Fitting a helical minibinder to FliG

The site on the flagellar motor switch protein FliG posed a problem of mixed chemistry. Phenylalanine, leucine and methionine side chains lay among acidic and basic residues, across several helices and loops, so a binder had to cover greasy surface without stranding charges away from water or a partner.

The target sequence: MAEIFNNFDRQTESRFVAALEERNRESAERIRALMFVFEDLNKLDPGGVQTLLRAVEKDQLALALKGSSDALRDMFMSNMSERAAKIMRDDMDSMGPVRLKDVDTAQMAMVQVAKDLAAKGEIMLAGQGGDDELIY

The 87-residue starting minibinder: SEEEDEFFDREFERLEEFFDRYYDEEFFSVSVRLFRMSRVLREALEEAKRRGGEEEEDVREILREALRETLENMERLKRRIERKRRQ

Predicted structure:
């Protein structure tokens, strides 16, 4: 992807949340929870990724990965068997053009599954588990 | 205010028009990120409006800048897609 688009959304998010923290910390905490995005799943360890992959419906996963960065897609694929990864890549290729809204919905659903697993203690979001947890 | 709500409605409409008209497989993940940012900013505004008072005022003030930045990145992506189509 072209470098001019690297982290643009993260930069905007960071400034928005920082500005809000100066004015209303409680509001900033709620808004930060909305800012946990699909690309943050790159922070899961392999066990967390595998647990998430088992919990996500396969059609939903294919759609979510179609709209993800190459790095995040590769991370998920590397946590599948070689056969499963080939099937998933073939599925994504066969979809053709997809709607942005459908991809966003699938990515949100995957994030929600991850949040639910984290709430049950089955995975750890953000790779930490200290007082800098991003999502509850 | 009604005038401020119309401002945000117009700006979010610009983003929706872009999403409806501009598809490019190479930049699709960037478009998804812009779409998600548009949704999150809209959700933040709507949540702030439901809570009212100080939160609504704070969010509206800060949201104008975040939305401006998002539209700038949308325009950069739009120009990149248009340049590619001419080649």
């Amino acid at each position: 992807m072209a470098e001019i688009f690297n982290n643009f959304d993260r930069q905007t998010e960071s400034r928005f949340v920082a500005a809000l923290e100066e004015r209303n910390r409680e509001s900033a905490e709620r808004i930060r929870a909305l800012m946990f995005v699909f690309e943050d799943l790159n922070k899961l360890d392999p066990g967390g990724v595998q647990t998430l992959l088992r919990a996500v419906e396969k059609d939903q996963l294919a759609l979510a990965l179609k709209g993800s960065s190459d790095a995040l897609r590769d991370m998920f694929m590397s946590n599948m068997s070689e056969r499963a990864a080939k099937i998933m890549r073939d599925d994504m290729d066969s979809m053709g053009p997809v709607r942005l809204k459908d991809v966003d919905t699938a990515q949100m659903a995957m994030v929600q599954v991850a949040k639910d697993l984290a709430a049950k203690g089955e995975i750890m979001l953000a790779g930490q588990g200290g007082d800098d947890e991003l999502i509850y | 205010s009604e005038e401020e709500d119309e401002f945000f409605d117009r700006e979010f409409e610009r983003l929706e028009e872009f999403f409806d008209r501009y598809y490019d497989e190479e930049f699709f993940s960037v478009s998804v990120r812009l779409f998600r940012m548009s949704r999150v900013l809209r959700e933040a505004l709507e949540e702030a409006k439901r809570r009212g008072g100080e939160e609504e005022e704070d969010v509206r003030e800060i949201l104008r800048e975040a939305l401006r930045e998002t539209l700038e990145n949308m325009e950069r992506l739009k120009r990149r897609i248009e340049r590619k189509r001419r080649q």

Every structure and effect described here came from computational prediction, and binding was never measured.

In the starting model, the binder's second helix ran along the site, touching the target around Phe5, Asp9 and Leu100, while its third helix covered target Phe16 and Leu20. This design was the first lead. Each variant was built on the current lead, and its mutations were kept only if the prediction improved.

The variant p.Phe35Leu/p.Arg51Lys was predicted to be neutral. In helix 2, Phe35 had rested against target Leu100, Lys101 and Asp104, whereas leucine reached only Leu100. Lys51, like the arginine before it, left a positive charge near target Arg30. The ring at 35 seemed dispensable, although new hydrogen bonds from binder Asp20 and Ser29 to the target backbone may have offset its loss.

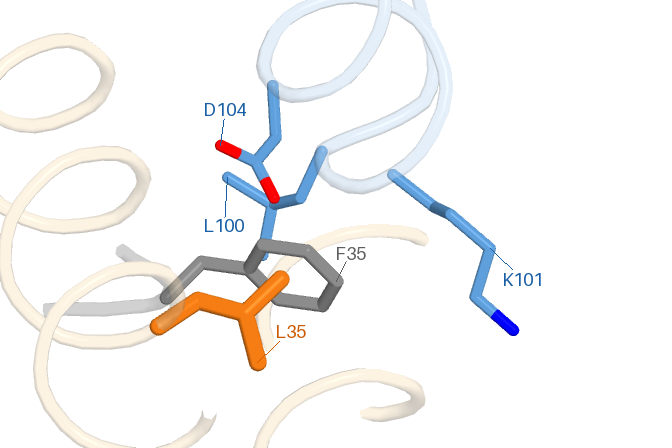
The mutation p.Phe35Leu beside target Leu100, Lys101 and Asp104, with the old side chain gray, the new one orange and target residues blue. In every panel, a dashed line is a polar contact in that particular model; the text goes by what most predictions agree on, which may be fewer bonds.

With p.Phe19Leu, computed binding stayed about level. This helix 1 position touched target Leu100 before and after, suggesting that a smaller hydrocarbon side chain could do the ring's job.

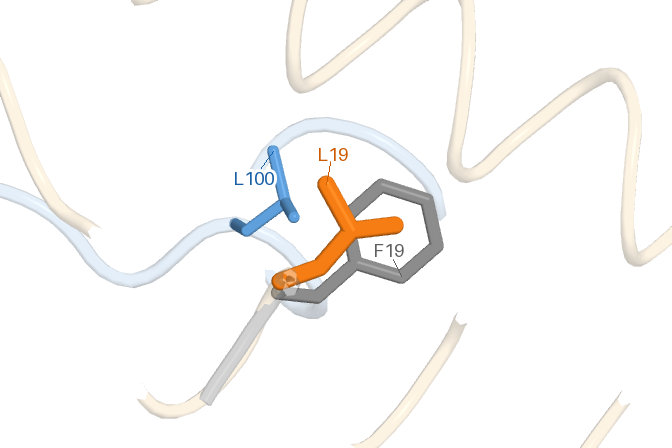
The mutation p.Phe19Leu beside target Leu100.

The mutation p.Leu77Glu was predicted to impair binding. Leu77, in helix 3, had lain against target Phe5. Glutamate kept that contact and hydrogen-bonded to the backbone of target Met1, but binder Val30 lost its hold on target Phe5 and Phe8. A carboxylate probably unsettled this hydrophobic cluster by more than the hydrogen bond repaid.

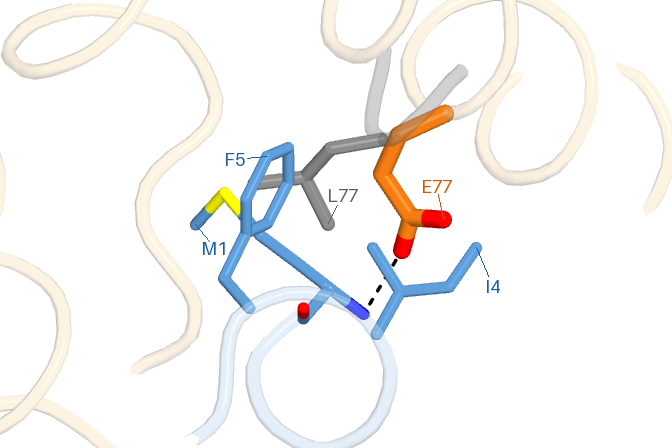
The mutation p.Leu77Glu near target Met1, Ile4 and Phe5, with the old binder overlaid on the new pose.

The variant p.Arg33Gln/p.Phe35Tyr was expected to be a weaker binder. In helix 2, Arg33 had formed a salt bridge with target Asp9 and a hydrogen bond to the backbone of target Phe5, and uncharged glutamine made neither. Tyr35 preserved the phenylalanine's contacts, so position 33 was the likelier cause, though the pair could not establish that.

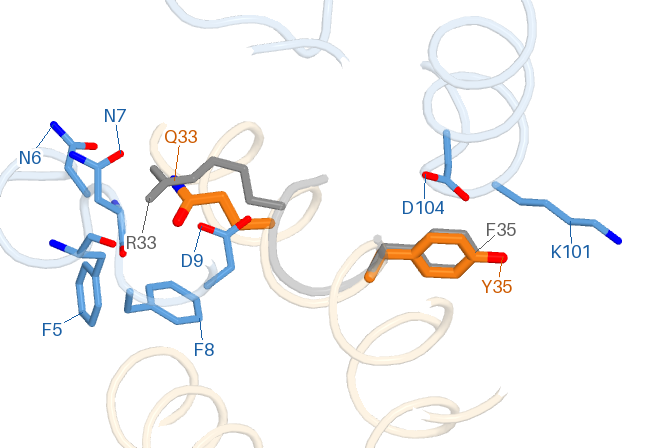
The mutations p.Arg33Gln/p.Phe35Tyr with target Phe5, Phe8, Asp9, Lys101 and Asp104.

For p.Arg33Asn, computed binding went down. The short amide still touched target Asp9, but the salt bridge, the backbone hydrogen bond and the contact with target Phe8 were gone. Arginine's charge, reach or both appeared to matter.

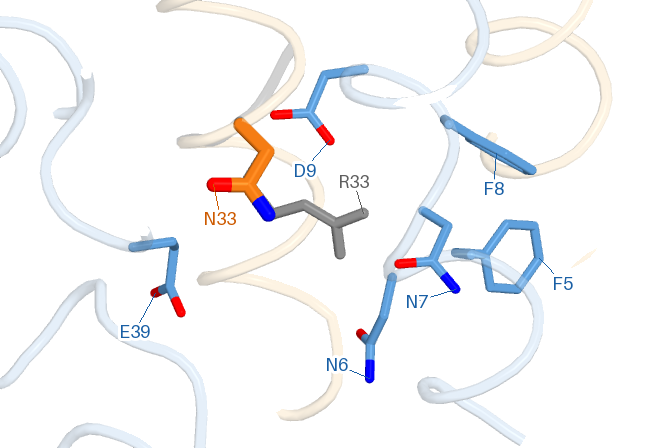
The mutation p.Arg33Asn among target Phe5, Phe8, Asp9 and Glu39.

The pair p.Glu26Lys/p.Thr70Tyr was predicted to be strongly deleterious. Glu26 in helix 2 had only grazed target Met1, and lysine settled against it. Thr70 in helix 3 had brushed target Thr12, while tyrosine found no consistent partner. Binder Arg33 also left target Phe8, but these modest shifts did not explain so large a decline.

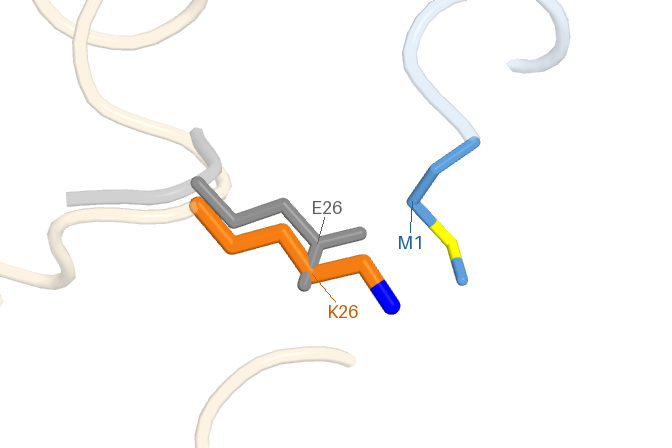
The mutation p.Glu26Lys next to target Met1.

With p.Tyr23Phe/p.Arg33Tyr, computed binding fell sharply. Phe23, in the binder's first connecting loop, made fuller contact with target Pro97. Tyr33 touched target Asp9 without pairing with its charge, and binder Arg36 lost its own salt bridge to that aspartate. Binder Val30 and Leu34 also came away from target Phe8. A rigid ring at 33 plausibly disrupted the whole neighbourhood, although its effect was not isolated.

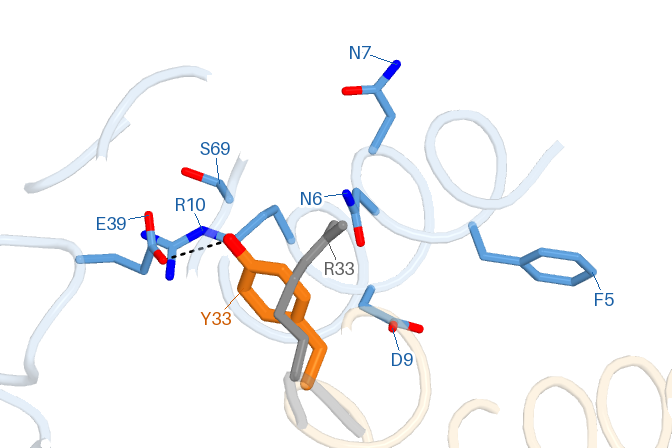
The mutation p.Arg33Tyr among target Phe5, Asp9, Arg10, Glu39 and Ser69.

The mutation p.Phe19Tyr was predicted to be harmful. The ring still met target Leu100, though binder Ser31 no longer did. Since leucine had been tolerated at 19, the added hydroxyl may have been ill suited to this nonpolar contact.

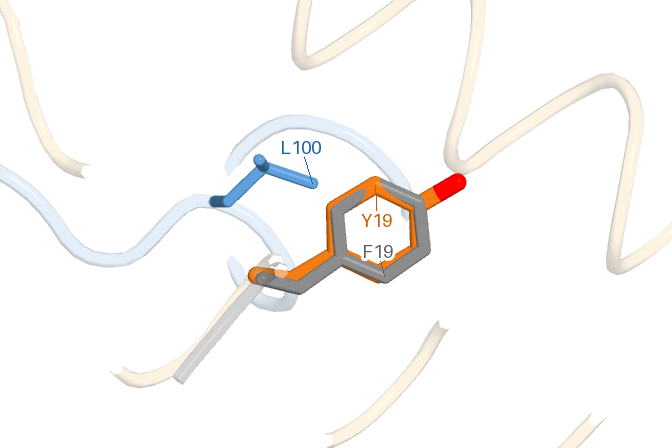
The mutation p.Phe19Tyr beside target Leu100.

The variant p.Phe27Asn/p.Val30Ala was predicted to impair binding. Early in helix 2, Phe27 and Val30 had covered target Met1 and Phe5, with the valine also reaching target Phe8. Asparagine made no lasting contact, and alanine merely skimmed the two rings. Lost hydrophobic burial was the natural explanation, with each mutation's share unknown.

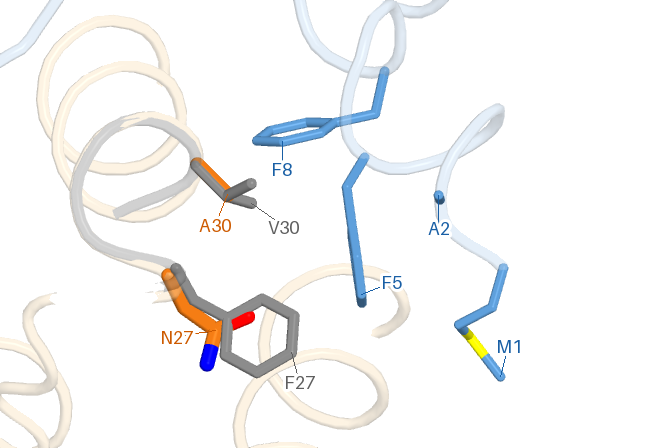
The mutations p.Phe27Asn/p.Val30Ala with target Met1, Ala2, Phe5 and Phe8.

The mutation p.Tyr23Trp was predicted to be harmless, with no gain either. The loop tyrosine had lightly touched target Pro97, and tryptophan only brushed target Pro97 and Val98, so the larger ring probably buried little extra surface.

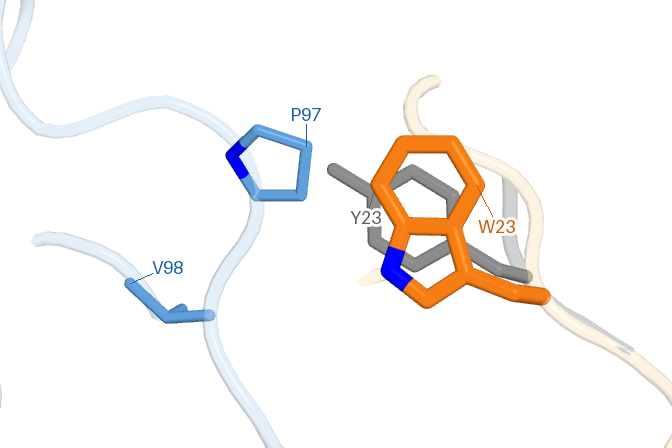
The mutation p.Tyr23Trp near target Pro97 and Val98.

The variant p.Thr70Asn/p.Leu77Glu was expected to be a much weaker binder. Asn70 gained contact with target Phe8, and Glu77 hydrogen-bonded to the backbone of target Ala2, but binder Val30 left target Phe8 and binder Arg33 lost its bond to the target Phe5 backbone. The decline exceeded that of p.Leu77Glu alone, suggesting that replacing Thr70 added a cost despite its slight contact with the target, perhaps through the binder's own packing.

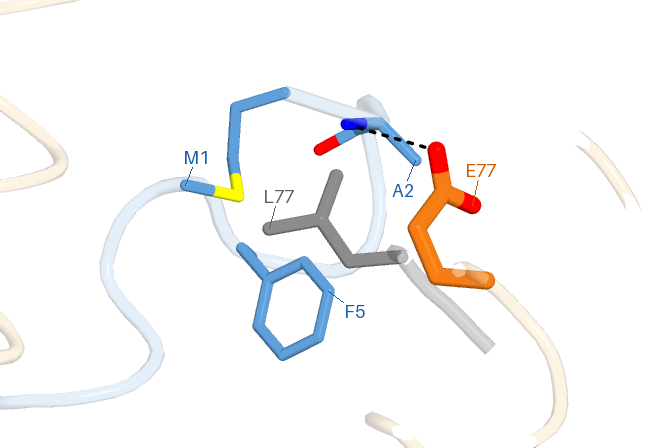
The mutation p.Leu77Glu near target Met1, Ala2 and Phe5, with the old binder superimposed on the new pose.

The pair p.Glu26Ile/p.Phe35Leu was predicted to be severely harmful. The binder could not be placed reliably, so there were no new contacts to interpret. Leu35 had been tolerated earlier, and both variants replacing Glu26 had fared badly, which cast suspicion on position 26 without proving it responsible.

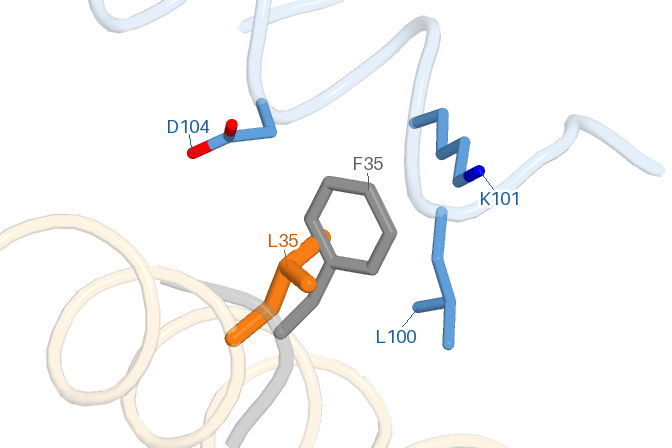
The mutation p.Phe35Leu with target Leu100, Lys101 and Asp104.

The mutation p.Val40Ile was predicted to improve binding. Midway along helix 2, valine had touched target Met35, and isoleucine reached target Leu34 as well. The extra carbon probably filled out a hydrophobic contact while preserving the branched shape. Binder Arg36 also gained a salt bridge with target Glu39, though binder Ala66 left target Phe16. This variant became the current lead.

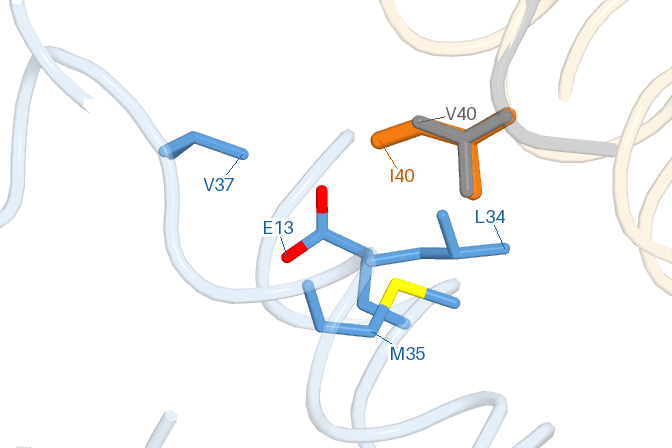
The mutation p.Val40Ile among target Glu13, Leu34, Met35 and Val37.

Adding p.Leu41Ile/p.Arg51Gln left computed binding essentially unchanged. In helix 2, Ile41 gave up the leucine's contact with target Phe16, while Gln51 stayed against target Arg30 without the like charge. Relieved repulsion may have balanced poorer packing, or neither change mattered much.

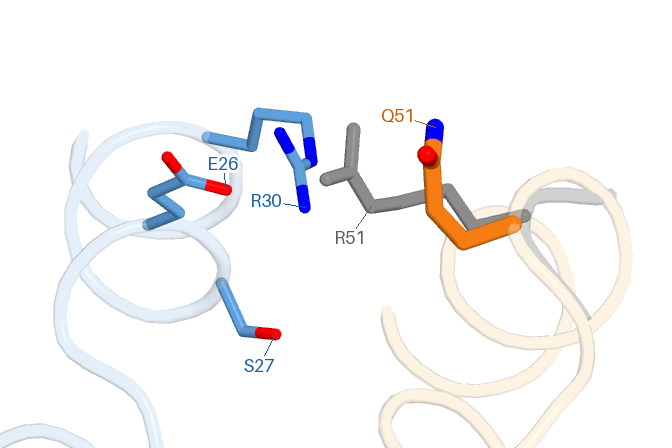
The mutation p.Arg51Gln near target Glu26, Ser27 and Arg30.

For p.Arg36Phe/p.Leu77Tyr, computed binding dropped steeply. In the current lead, Arg36 of helix 2 had formed salt bridges with target Asp9 and Glu39 and a hydrogen bond with target Gln107, none of which a phenyl ring could supply. Tyr77 might also have crowded target Phe5, but no trustworthy arrangement of the complex emerged to check either idea.

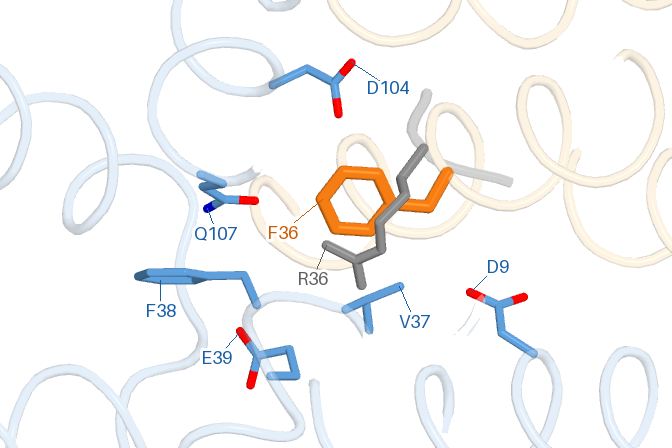
The mutation p.Arg36Phe with target Asp9, Val37, Glu39, Asp104 and Gln107.

On its own, p.Arg33Gln was predicted to be deleterious. Glutamine scarcely reached target Phe5 and Asp9, forfeiting the arginine's hydrogen bond and salt bridge, and binder Arg36 parted from target Glu39. This supported the earlier suspicion that Gln33 could do harm without Tyr35.

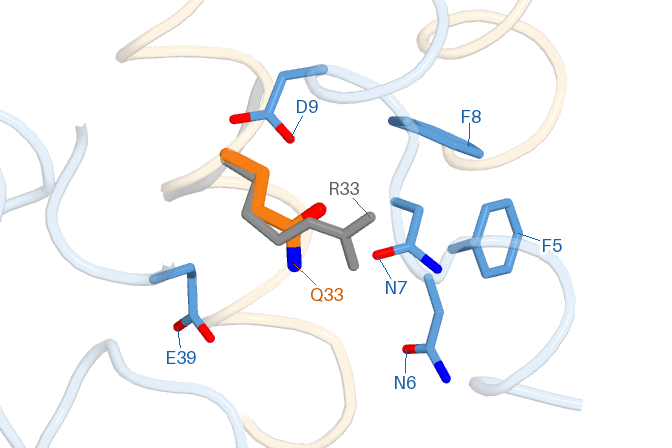
The mutation p.Arg33Gln among target Phe5, Phe8, Asp9 and Glu39.

The variant p.Ser31Ile/p.Phe35Asp was expected to be a stronger binder. Both helix 2 positions still touched target Leu100, to which isoleucine offered more nonpolar surface than serine. Asp35 lost the ring's contact with target Lys101 and put a like charge near target Asp104, hardly an obvious advantage. In helix 1, however, binder Glu16 now met target Leu100, and binder Asp20 formed a salt bridge with target Arg99. Closer engagement of this patch may have outweighed the repulsion, though neither mutation could be credited alone. Both joined Ile40 in the current lead.

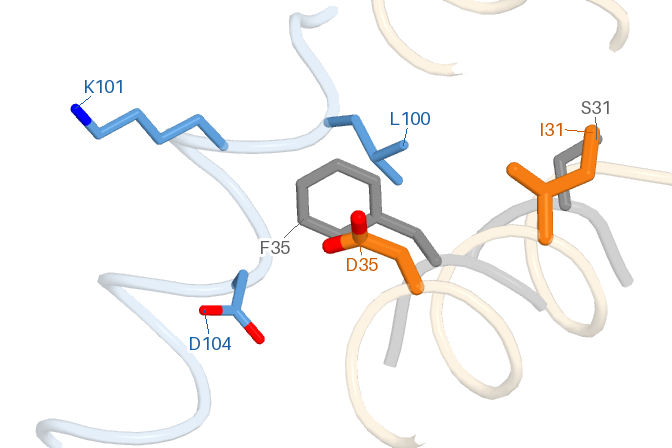
The mutations p.Ser31Ile/p.Phe35Asp beside target Leu100, Lys101 and Asp104.

The pair p.Asp20Trp/p.Arg36Phe was predicted to impair binding greatly. Asp20 had paired with target Arg99 and hydrogen-bonded to the backbone of target Leu100, whereas tryptophan held no stable contact. Arg36, which in this lead paired with target Asp104 and touched target Val37 and Met108, gave way to a ring that reached only Val37. Losing complementary charges at both positions probably contributed.

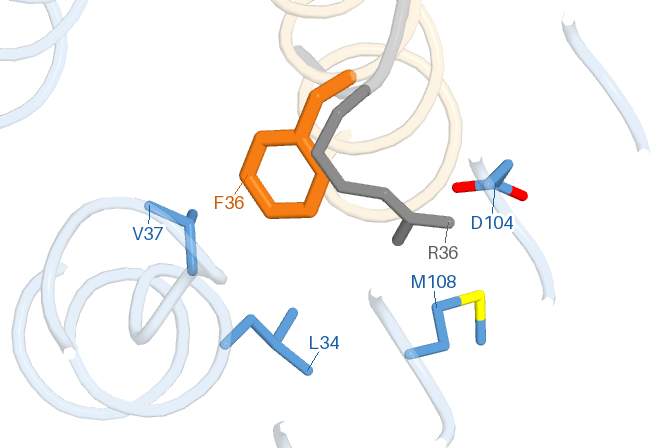
The mutation p.Arg36Phe among target Leu34, Val37, Asp104 and Met108.

With p.Arg36Ser, computed binding went down. Serine retained none of the arginine's contacts with target Val37, Asp104 and Met108. Together with the phenylalanine variants, this suggested that the position needed a long side chain ending in a positive charge.

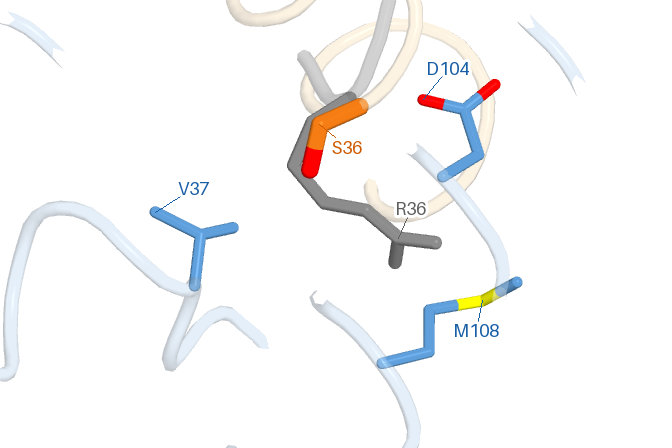
The mutation p.Arg36Ser near target Val37, Asp104 and Met108.

The best design overall carried p.Ser31Ile/p.Phe35Asp/p.Val40Ile. It was expected to be a much stronger binder than the starting design, and its interface was modelled with confidence.

Its sequence: SEEEDEFFDREFERLEEFFDRYYDEEFFSVIVRLDRMSRILREALEEAKRRGGEEEEDVREILREALRETLENMERLKRRIERKRRQ

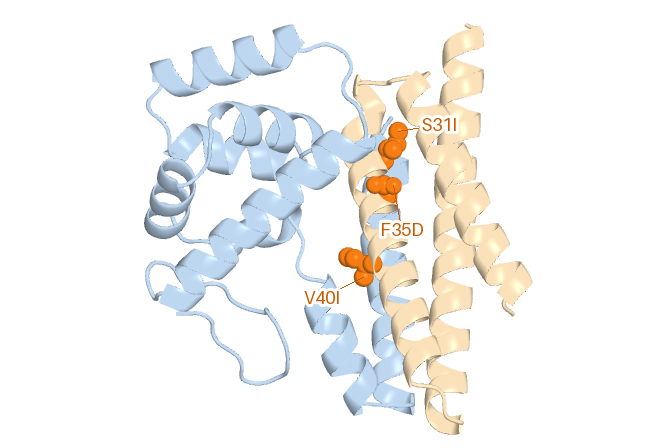
The whole final complex, with the target pale blue, the binder pale orange and side chains that differ from the start as orange spheres.

The predictions favored a binder whose second helix carried the interface with interleaved hydrophobic and basic side chains. Binder Phe27 and Val30, helped by Leu77, covered target Phe5. Binder Phe28, Ile31 and Val32 gathered around target Leu100, and isoleucine at binder position 40 suited target Leu34 and Met35 better than valine. Binder Leu41, Ile62, Leu63 and Ala66 covered target Phe16, although that patch was little explored. Arginine was preferred at binder positions 33 and 36, facing target Asp9, Glu39 and Asp104, and less direct evidence supported an acid at binder position 20 opposite target Arg99. Binder positions 35 and 51 accepted varied chemistry in paired mutations, while 19 tolerated leucine and 23 tryptophan.

The predictions disfavored uncharged replacements for Arg33 or Arg36, trimming Phe27 and Val30 together, glutamate at 77 and tyrosine at 19. Binder Glu26 and Thr70 also seemed best left alone: they were changed only alongside other positions, but every such variant was predicted to bind far more weakly.